# Interface swaps in a nanobody designed against NrdR

The target was the ATP-cone domain of the transcriptional repressor NrdR from Lactobacillus delbrueckii subsp. bulgaricus.

Target sequence: LLVIKNDGTREAFSREKILNGVAAACQKRPVTSEQLNKLVDNVENRIRAKGVSEIYSKEIGELVMDQLADIDDVAYIRFASIYRQFTDMSS

Starting nanobody, numbered sequentially along the chain: QVQLQESGGGLVQAGGSLRLSCAASGNITSSNPMGWYRQAPGKEREFVAGIRGGGTKYADSVKGRFTISRDNAKNTVYLQMNSLKPEDTAVYYCAAVDLDDFLVYWGQGTQVTVSS

Folding the sequences together gives this model.
């Protein structure tokens, strides 16, 4: 599984990158490491269910936001407000 | 390790101007979005301006007064602040974003104080 990055290059999928990003968004929030790992497992499962060999990083970001909204509203708002502020630029 | 270093803050009278700088080090390139946020006492940190590639974005409260720009050779982002008002008083934070790793990097902040 390859991730198509915002500059058009490809890299191997990494659950650790997603985990690190959502952990940072949830800093000082009542979200456990178990919840974060389950979030990443769910994102990974949804990607694999698509049956594709490549996925855009933007699509991963959308899946992460969907999962985060179910876990913690404040973390979701913080993540989405930063992420969407910049994903909409120059696209 | 990514590090962001802000400079250029200070005390200025209303109507005056300041220019903030944010030098980025580490793996931040010209393709990484960068921007400015600010936090006034007792308020939440709020978006001020962002730059990605050639595109810019501004909060409504600063449009027409603030200009964000980037020097790719120096890996530095600037915020030109004109027609400053007391309500612009805040700690200004530089941010850099890795959209592919879902990470936001922050500077330590620089104080801007606008006196009446």
């Amino acid at each position: 599984l390859l991730v198509i990055k915002n500059d058009g290059t490809r890299e191997a999928f990494s659950r650790e990158k997603i985990l690190n990003g959502v952990a940072a968004a949830c800093q000082k929030r009542p979200v456990t490491s178990e919840q974060l790992n389950k979030l990443v497992d769910n994102v990974e499962n949804r990607i694999r269910a698509k049956g594709v060999s490549e996925i855009y990083s933007k699509e991963i970001g959308e899946l992460v936001m969907d999962q985060l909204a179910d876990i913690d509203d404040v973390a979701y708002i913080r993540f989405a407000s930063i992420y969407r502020q910049f994903t909409d630029m120059s696209s | 390790q990514v590090q962001l270093q802000e400079s250029g803050g200070g005390l200025v009278q209303a109507g005056g101007s300041l220019r903030l700088s944010c030098a980025a080090s580490g793996n931040i390139t010209s393709s990484n979005p960068m921007g400015w946020y600010r936090q006034a006492p007792g308020k939440e940190r709020e978006f001020v301006a962002g730059i990605r590639g050639g595109g810019t974005k501004y909060a409504d409260s600063v449009k027409g007064r603030f200009t964000i720009s980037r020097d790719n050779a120096k890996n530095t982002v600037y915020l030109q602040m004109n027609s400053l008002k007391p309500e612009d008083t805040a700690v200004y934070y530089c941010a850099a974003v890795d959209l592919d790793d879902f990470l936001v990097y922050w500077g330590q902040g620089t104080q801007v104080t606008v006196s009446s």

All structures were computer models, and all effects on binding were predicted from them rather than measured.

## K57Q and D100K

The first candidate carried K57Q in CDR2 and D100K in CDR3. K57 had hydrogen-bonded to target Q85, and D100 to target N6 and S57 while resting against K5. Edited this way, the binder was predicted to bind far less strongly. It could not be placed reliably, possibly in part because the new lysine would face target K5. The starting design remained the template for further swaps.

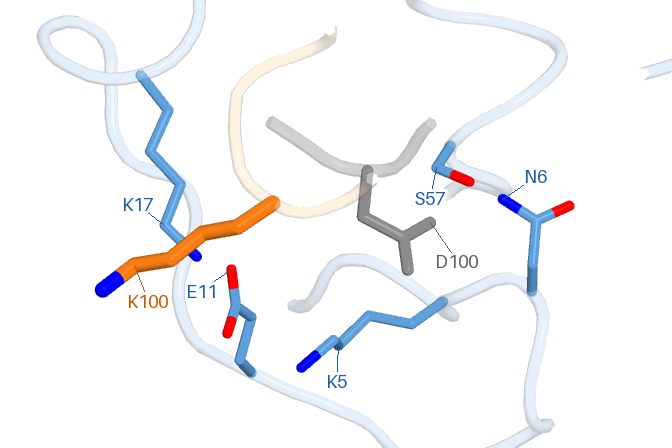
D100K overlaid on the earlier pose, with the old side chain gray, the new one orange and target K5, N6, E11, K17 and S57 blue. Dashes in these pictures mark polar contacts in a single prediction; the description keeps to bonds found in a majority of the models.

## L103V

L103V shortened a CDR3 residue that had grazed target N20 and G21. The model estimated that it boosted binding, and it joined the template. The V103 backbone hydrogen-bonded to target Y83, binder Y37 bonded to the backbone of target S81, and binder Y37 and V97 met target I82. The smaller, branched side chain may have let the loop settle closer.

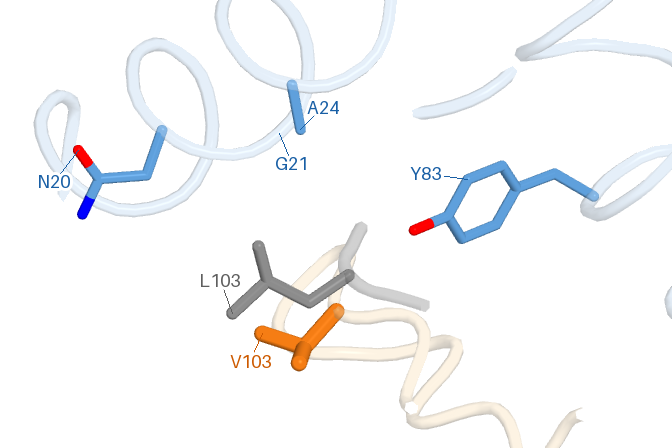
L103V beside target N20, G21, A24 and Y83.

## I51F

I51F enlarged a CDR2 residue that had scarcely reached target F86 and M89. Following this swap, the modelled complex was far less stable, so I51 stayed. The binder adopted a different pose in which F51 made no consistent target contact, suggesting that the ring disturbed the nanobody's own packing.

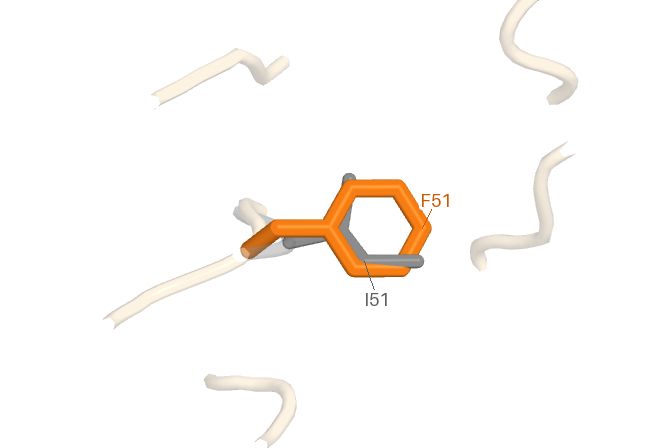
I51F with the old binder overlaid on the new pose and no target residue near enough to draw.

## G55S

G55S added a hydroxyl side chain in CDR2, where glycine had brushed target M89 and S90. The computed verdict was beneficial, and the swap was carried forward. S55 hydrogen-bonded to both the backbone and side chain of target S90, while binder K57 gained a bond to the backbone of target Q85. Serine probably helped anchor CDR2 to the target's terminal loop.

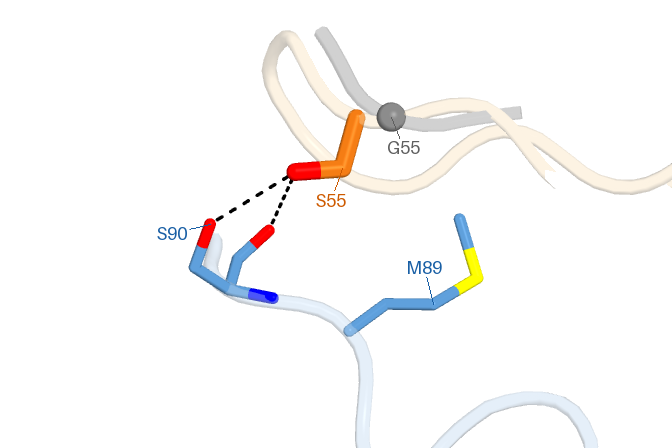
G55S beside target M89 and S90.

## T56I

T56I replaced a CDR2 threonine lying at the fringe of target M89. Predicted binding was lower, and the template was unchanged. Isoleucine came no closer to engaging M89, and binder K57 lost its bond to the target Q85 backbone, pointing to an indirect effect on loop shape.

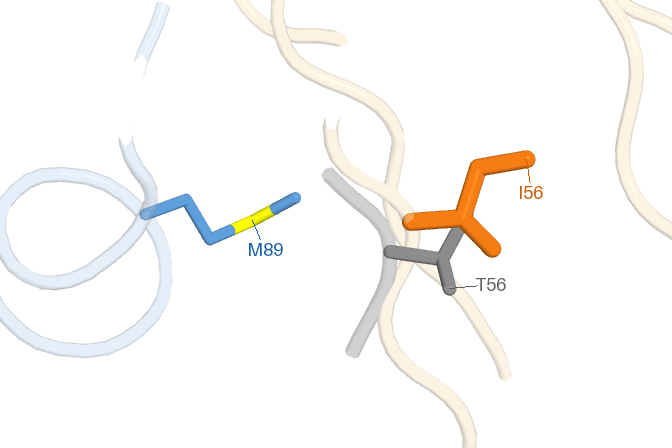
T56I near target M89.

## K57G

K57G removed the CDR2 lysine that had hydrogen-bonded to target Q85 and leaned on Q85 and M89. The candidate showed much poorer predicted binding and was dropped. Glycine only skimmed M89. Binder L99 gained a backbone bond to target Y83, but binder Y37 lost its bond to target S81, and binder R52 and V97 parted from target S91 and I82, respectively. The loosening apparently spread beyond the swap.

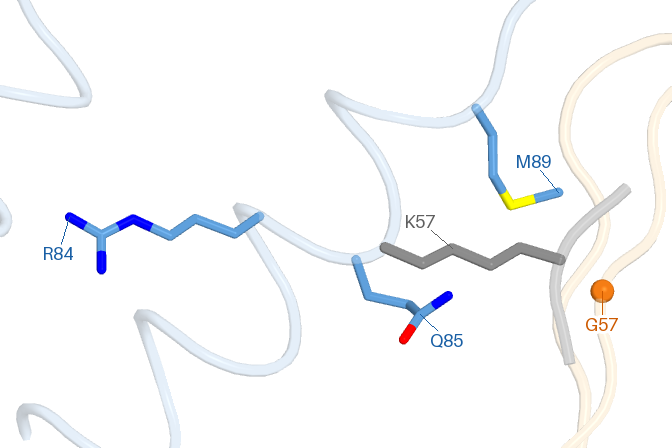
K57G beside target R84, Q85 and M89.

## I51F on the S55 template

I51F was tried again with S55 present, I51 still lying just within reach of target F86 and M89. With this swap, the binder was expected to bind far less strongly, and I51 was kept. The ring remained peripheral, while binder K57 lost its bond to the target Q85 backbone and binder V97 left target I82. Both attempts suggested that this position had little room for an aromatic.

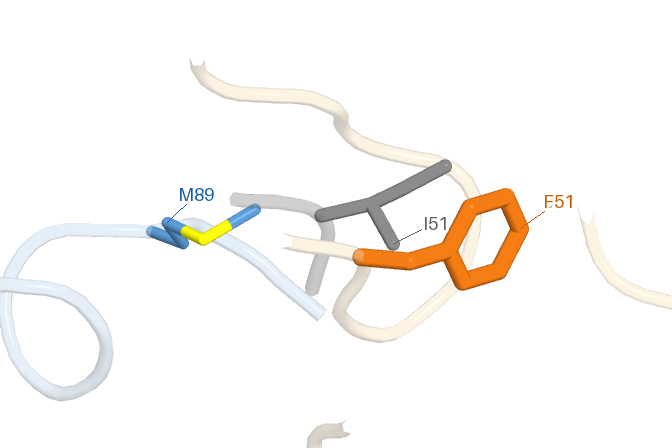
I51F near target M89.

## D100N

D100N neutralized the CDR3 aspartate that had sat against target K5 and hydrogen-bonded to N6 and S57. The model estimated that it greatly diminished binding, so D100 stayed. No dependable pose emerged. Because asparagine is similar in size and can still hydrogen-bond, the negative charge near target K5 probably mattered, consistent with the earlier candidate containing D100K.

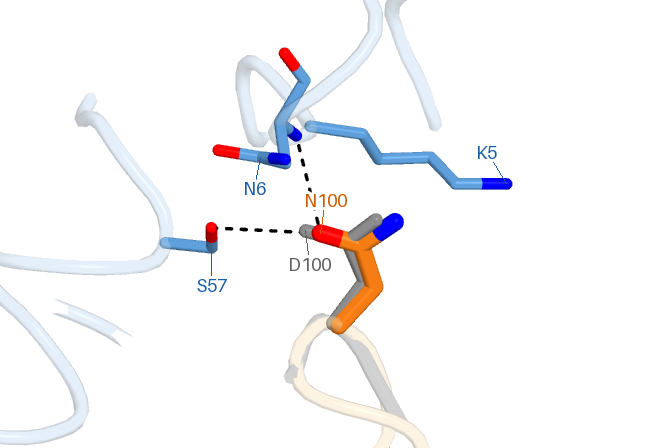
D100N with target K5, N6 and S57.

## K57G and V104T

This candidate paired K57G with V104T in CDR3. K57 had engaged target Q85 and M89, and V104 had lain against target I82 and Y83. Following these swaps, the complex was predicted to be more stable, and both entered the template. G57 hardly reached M89, and T104 kept only the I82 contact. Since K57G alone had fared badly on the same template, V104T made the difference in that background, although it was never tested by itself. The contacts did not explain the gain.

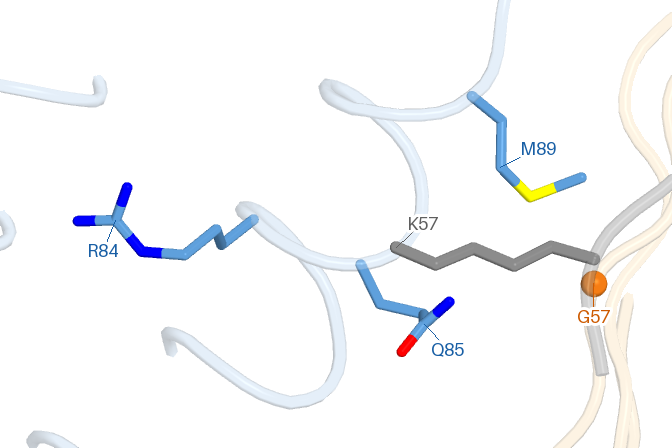
K57G from the paired swap, beside target R84, Q85 and M89.

## G50R

G50R put a long, charged side chain in CDR2, where glycine had made marginal contact with target F86 and M89. The predicted verdict was strongly detrimental, and G50 remained. Arginine bonded to the target Q85 backbone and pressed against Q85, F86 and M89, but binder R52 lost its bond to target M89 and its contact with S91. The added bulk may have displaced better interactions.

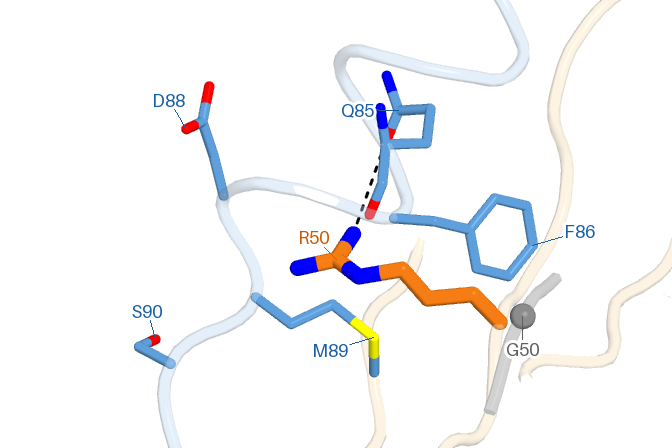
G50R among target Q85, F86, D88, M89 and S90.

## L99Y

L99Y replaced the CDR3 leucine nestled against target Y83 and F86. Computed binding was far lower, leaving the template as it was. The candidate had no well-defined placement, perhaps because a rigid ring could not fit where leucine had.

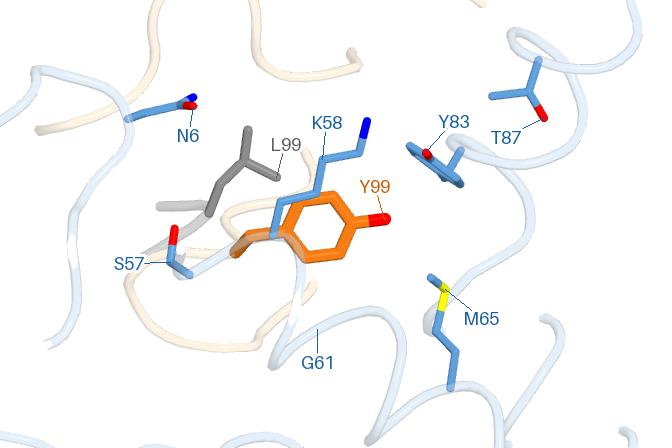
L99Y with nearby target residues including N6, S57, Y83 and T87.

## S55L and L99Y

S55L removed the CDR2 hydroxyl bonded to the target S90 backbone, while L99Y again altered the residue facing target Y83 and F86. This candidate showed much poorer modelled binding and was set aside. Its pose was uncertain. L99Y alone had produced a similar result, so the effect of S55L could not be separated.

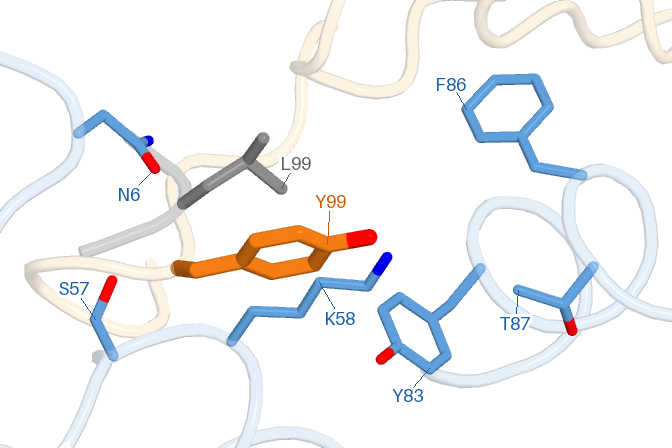
L99Y from the paired swap, with target residues including N6, Y83, F86 and T87.

## L99F

L99F introduced a ring without a hydroxyl where leucine had contacted target Y83 and F86. So edited, the binder was predicted to bind far less strongly, and L99 was retained. Again the complex could not be modelled with confidence. Aromatic size or shape, rather than tyrosine's polarity, was the likely shared problem.

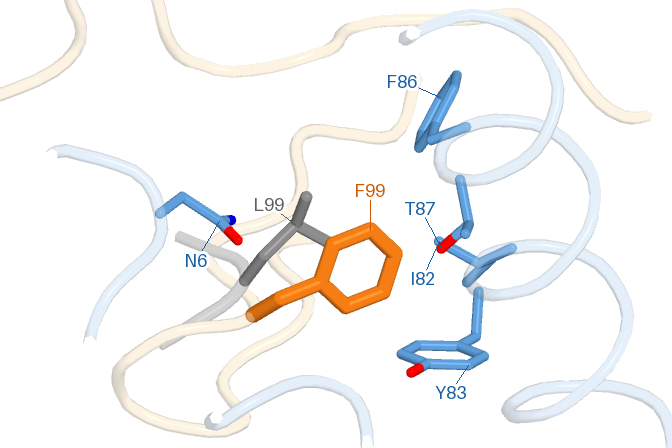
L99F with target N6, I82, Y83, F86 and T87.

## G57L

G57L restored a side chain where the CDR2 glycine had only grazed target M89. The model estimated that it sharply diminished binding, and G57 stayed. Leucine rested on target Q85 and M89, but the binder's framework lost the Y37 hydrogen bond to target S81 and the E44 salt bridge to target R78. The local contact may have come at the cost of shifting the framework.

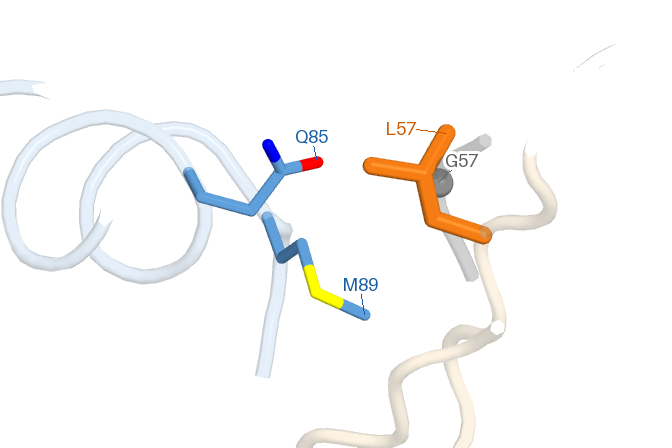
G57L beside target Q85 and M89.

## S55G and T104Q

S55G reverted the CDR2 serine bonded to target S90, and T104Q lengthened the CDR3 residue touching target I82. Following both swaps, the computed complex was far less stable, and neither was kept. Q104 bonded to the backbones of target R78 and F79, but the S90 bond, the binder's E44 salt bridge and its Y37 contact with target F86 disappeared. Losing serine plausibly contributed, given its earlier benefit, though neither swap was isolated here.

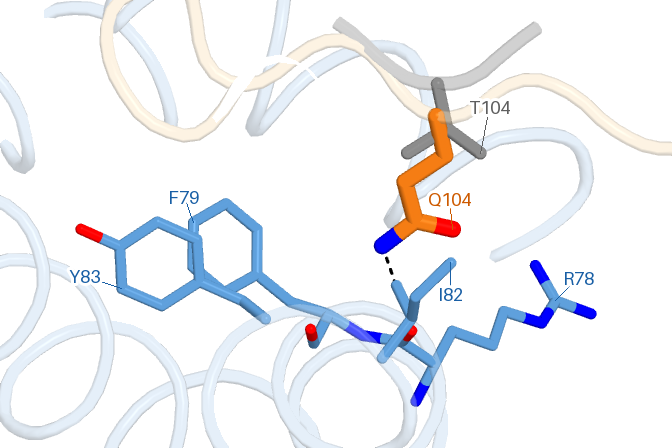
T104Q beside target R78, F79, I82 and Y83.

## P33V and R52K

This candidate combined P33V in CDR1 with R52K in CDR2. P33 had touched target F86, and R52 had hydrogen-bonded to target N6 and the backbones of F86 and M89. The modelled verdict was beneficial, and both swaps joined the template. V33 still met F86, and K52 kept the backbone bonds but not the one to N6. Binder F47 now reached target F86, and binder T104 hydrogen-bonded to target Y83. A closer fit around these aromatics may explain the gain, which could not be assigned to either swap.

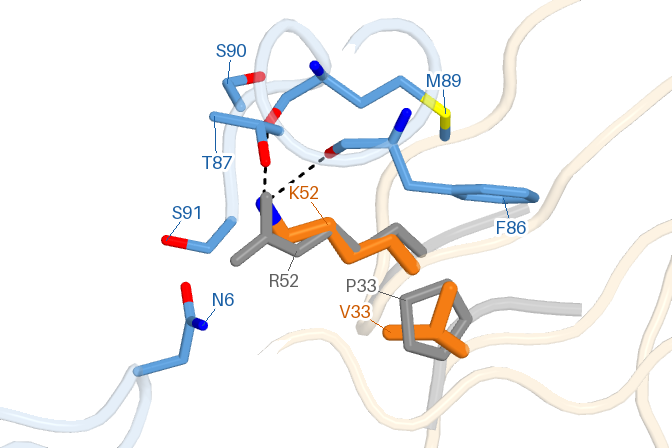
R52K and P33V with target N6, F86, T87, M89, S90 and S91.

## T104F

T104F replaced the CDR3 threonine that had touched target I82 and hydrogen-bonded to Y83. Predicted binding was far lower, and T104 was kept. No reliable pose was found. Phenylalanine lacked the hydroxyl and was probably too bulky for a site that had accommodated valine and threonine.

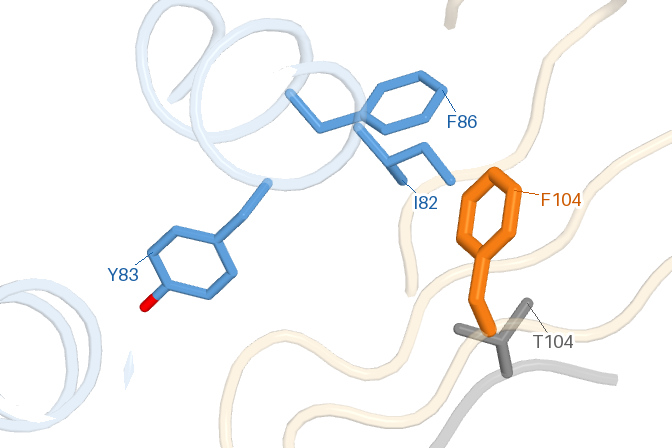
T104F with target I82, Y83 and F86.

## P33V, R52K, G55S, K57G, L103V and V104T combined

The best design carried these six swaps and was predicted to bind far better than the starting nanobody, with a confidently modelled interface.

Final sequence: QVQLQESGGGLVQAGGSLRLSCAASGNITSSNVMGWYRQAPGKEREFVAGIKGGSTGYADSVKGRFTISRDNAKNTVYLQMNSLKPEDTAVYYCAAVDLDDFVTYWGQGTQVTVSS

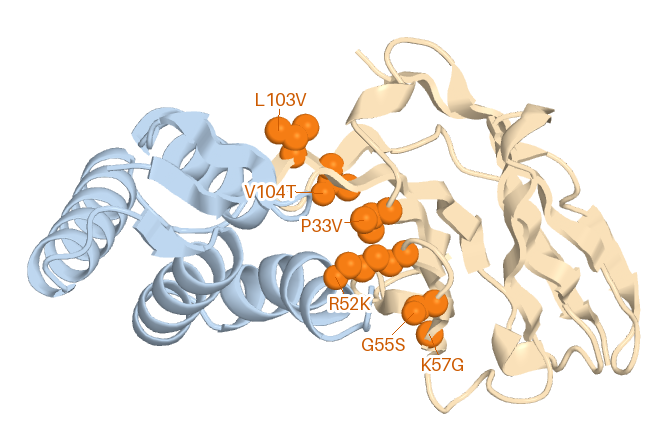
The final complex, with the target pale blue, the binder pale orange and side chains that differ from the start as orange spheres.

The predictions favored a binder that covered the target's helical patch of I82, Y83 and F86 with closely fitting, largely nonpolar side chains: V33, Y37, F47, V97, L99 and W106. Binder F102 extended this surface to target I18, I60 and F79. Acidic binder residues surrounded it, with D100 near target K5 and N6, D101 paired with target K17, and E44 with target R78. Binder K52 and the small, polar S55 held the backbone of target F86, M89 and S90. Compact, branched residues suited binder positions 103 and 104, both of which hydrogen-bonded to target Y83.

The predictions disfavored aromatics at binder positions 51, 99 and 104, loss of the charge at 100, arginine at 50, isoleucine at 56 and leucine at 57. Glycine at 57 was favored only alongside T104. Larger side chains that added local contacts were disfavored when established bonds elsewhere were lost.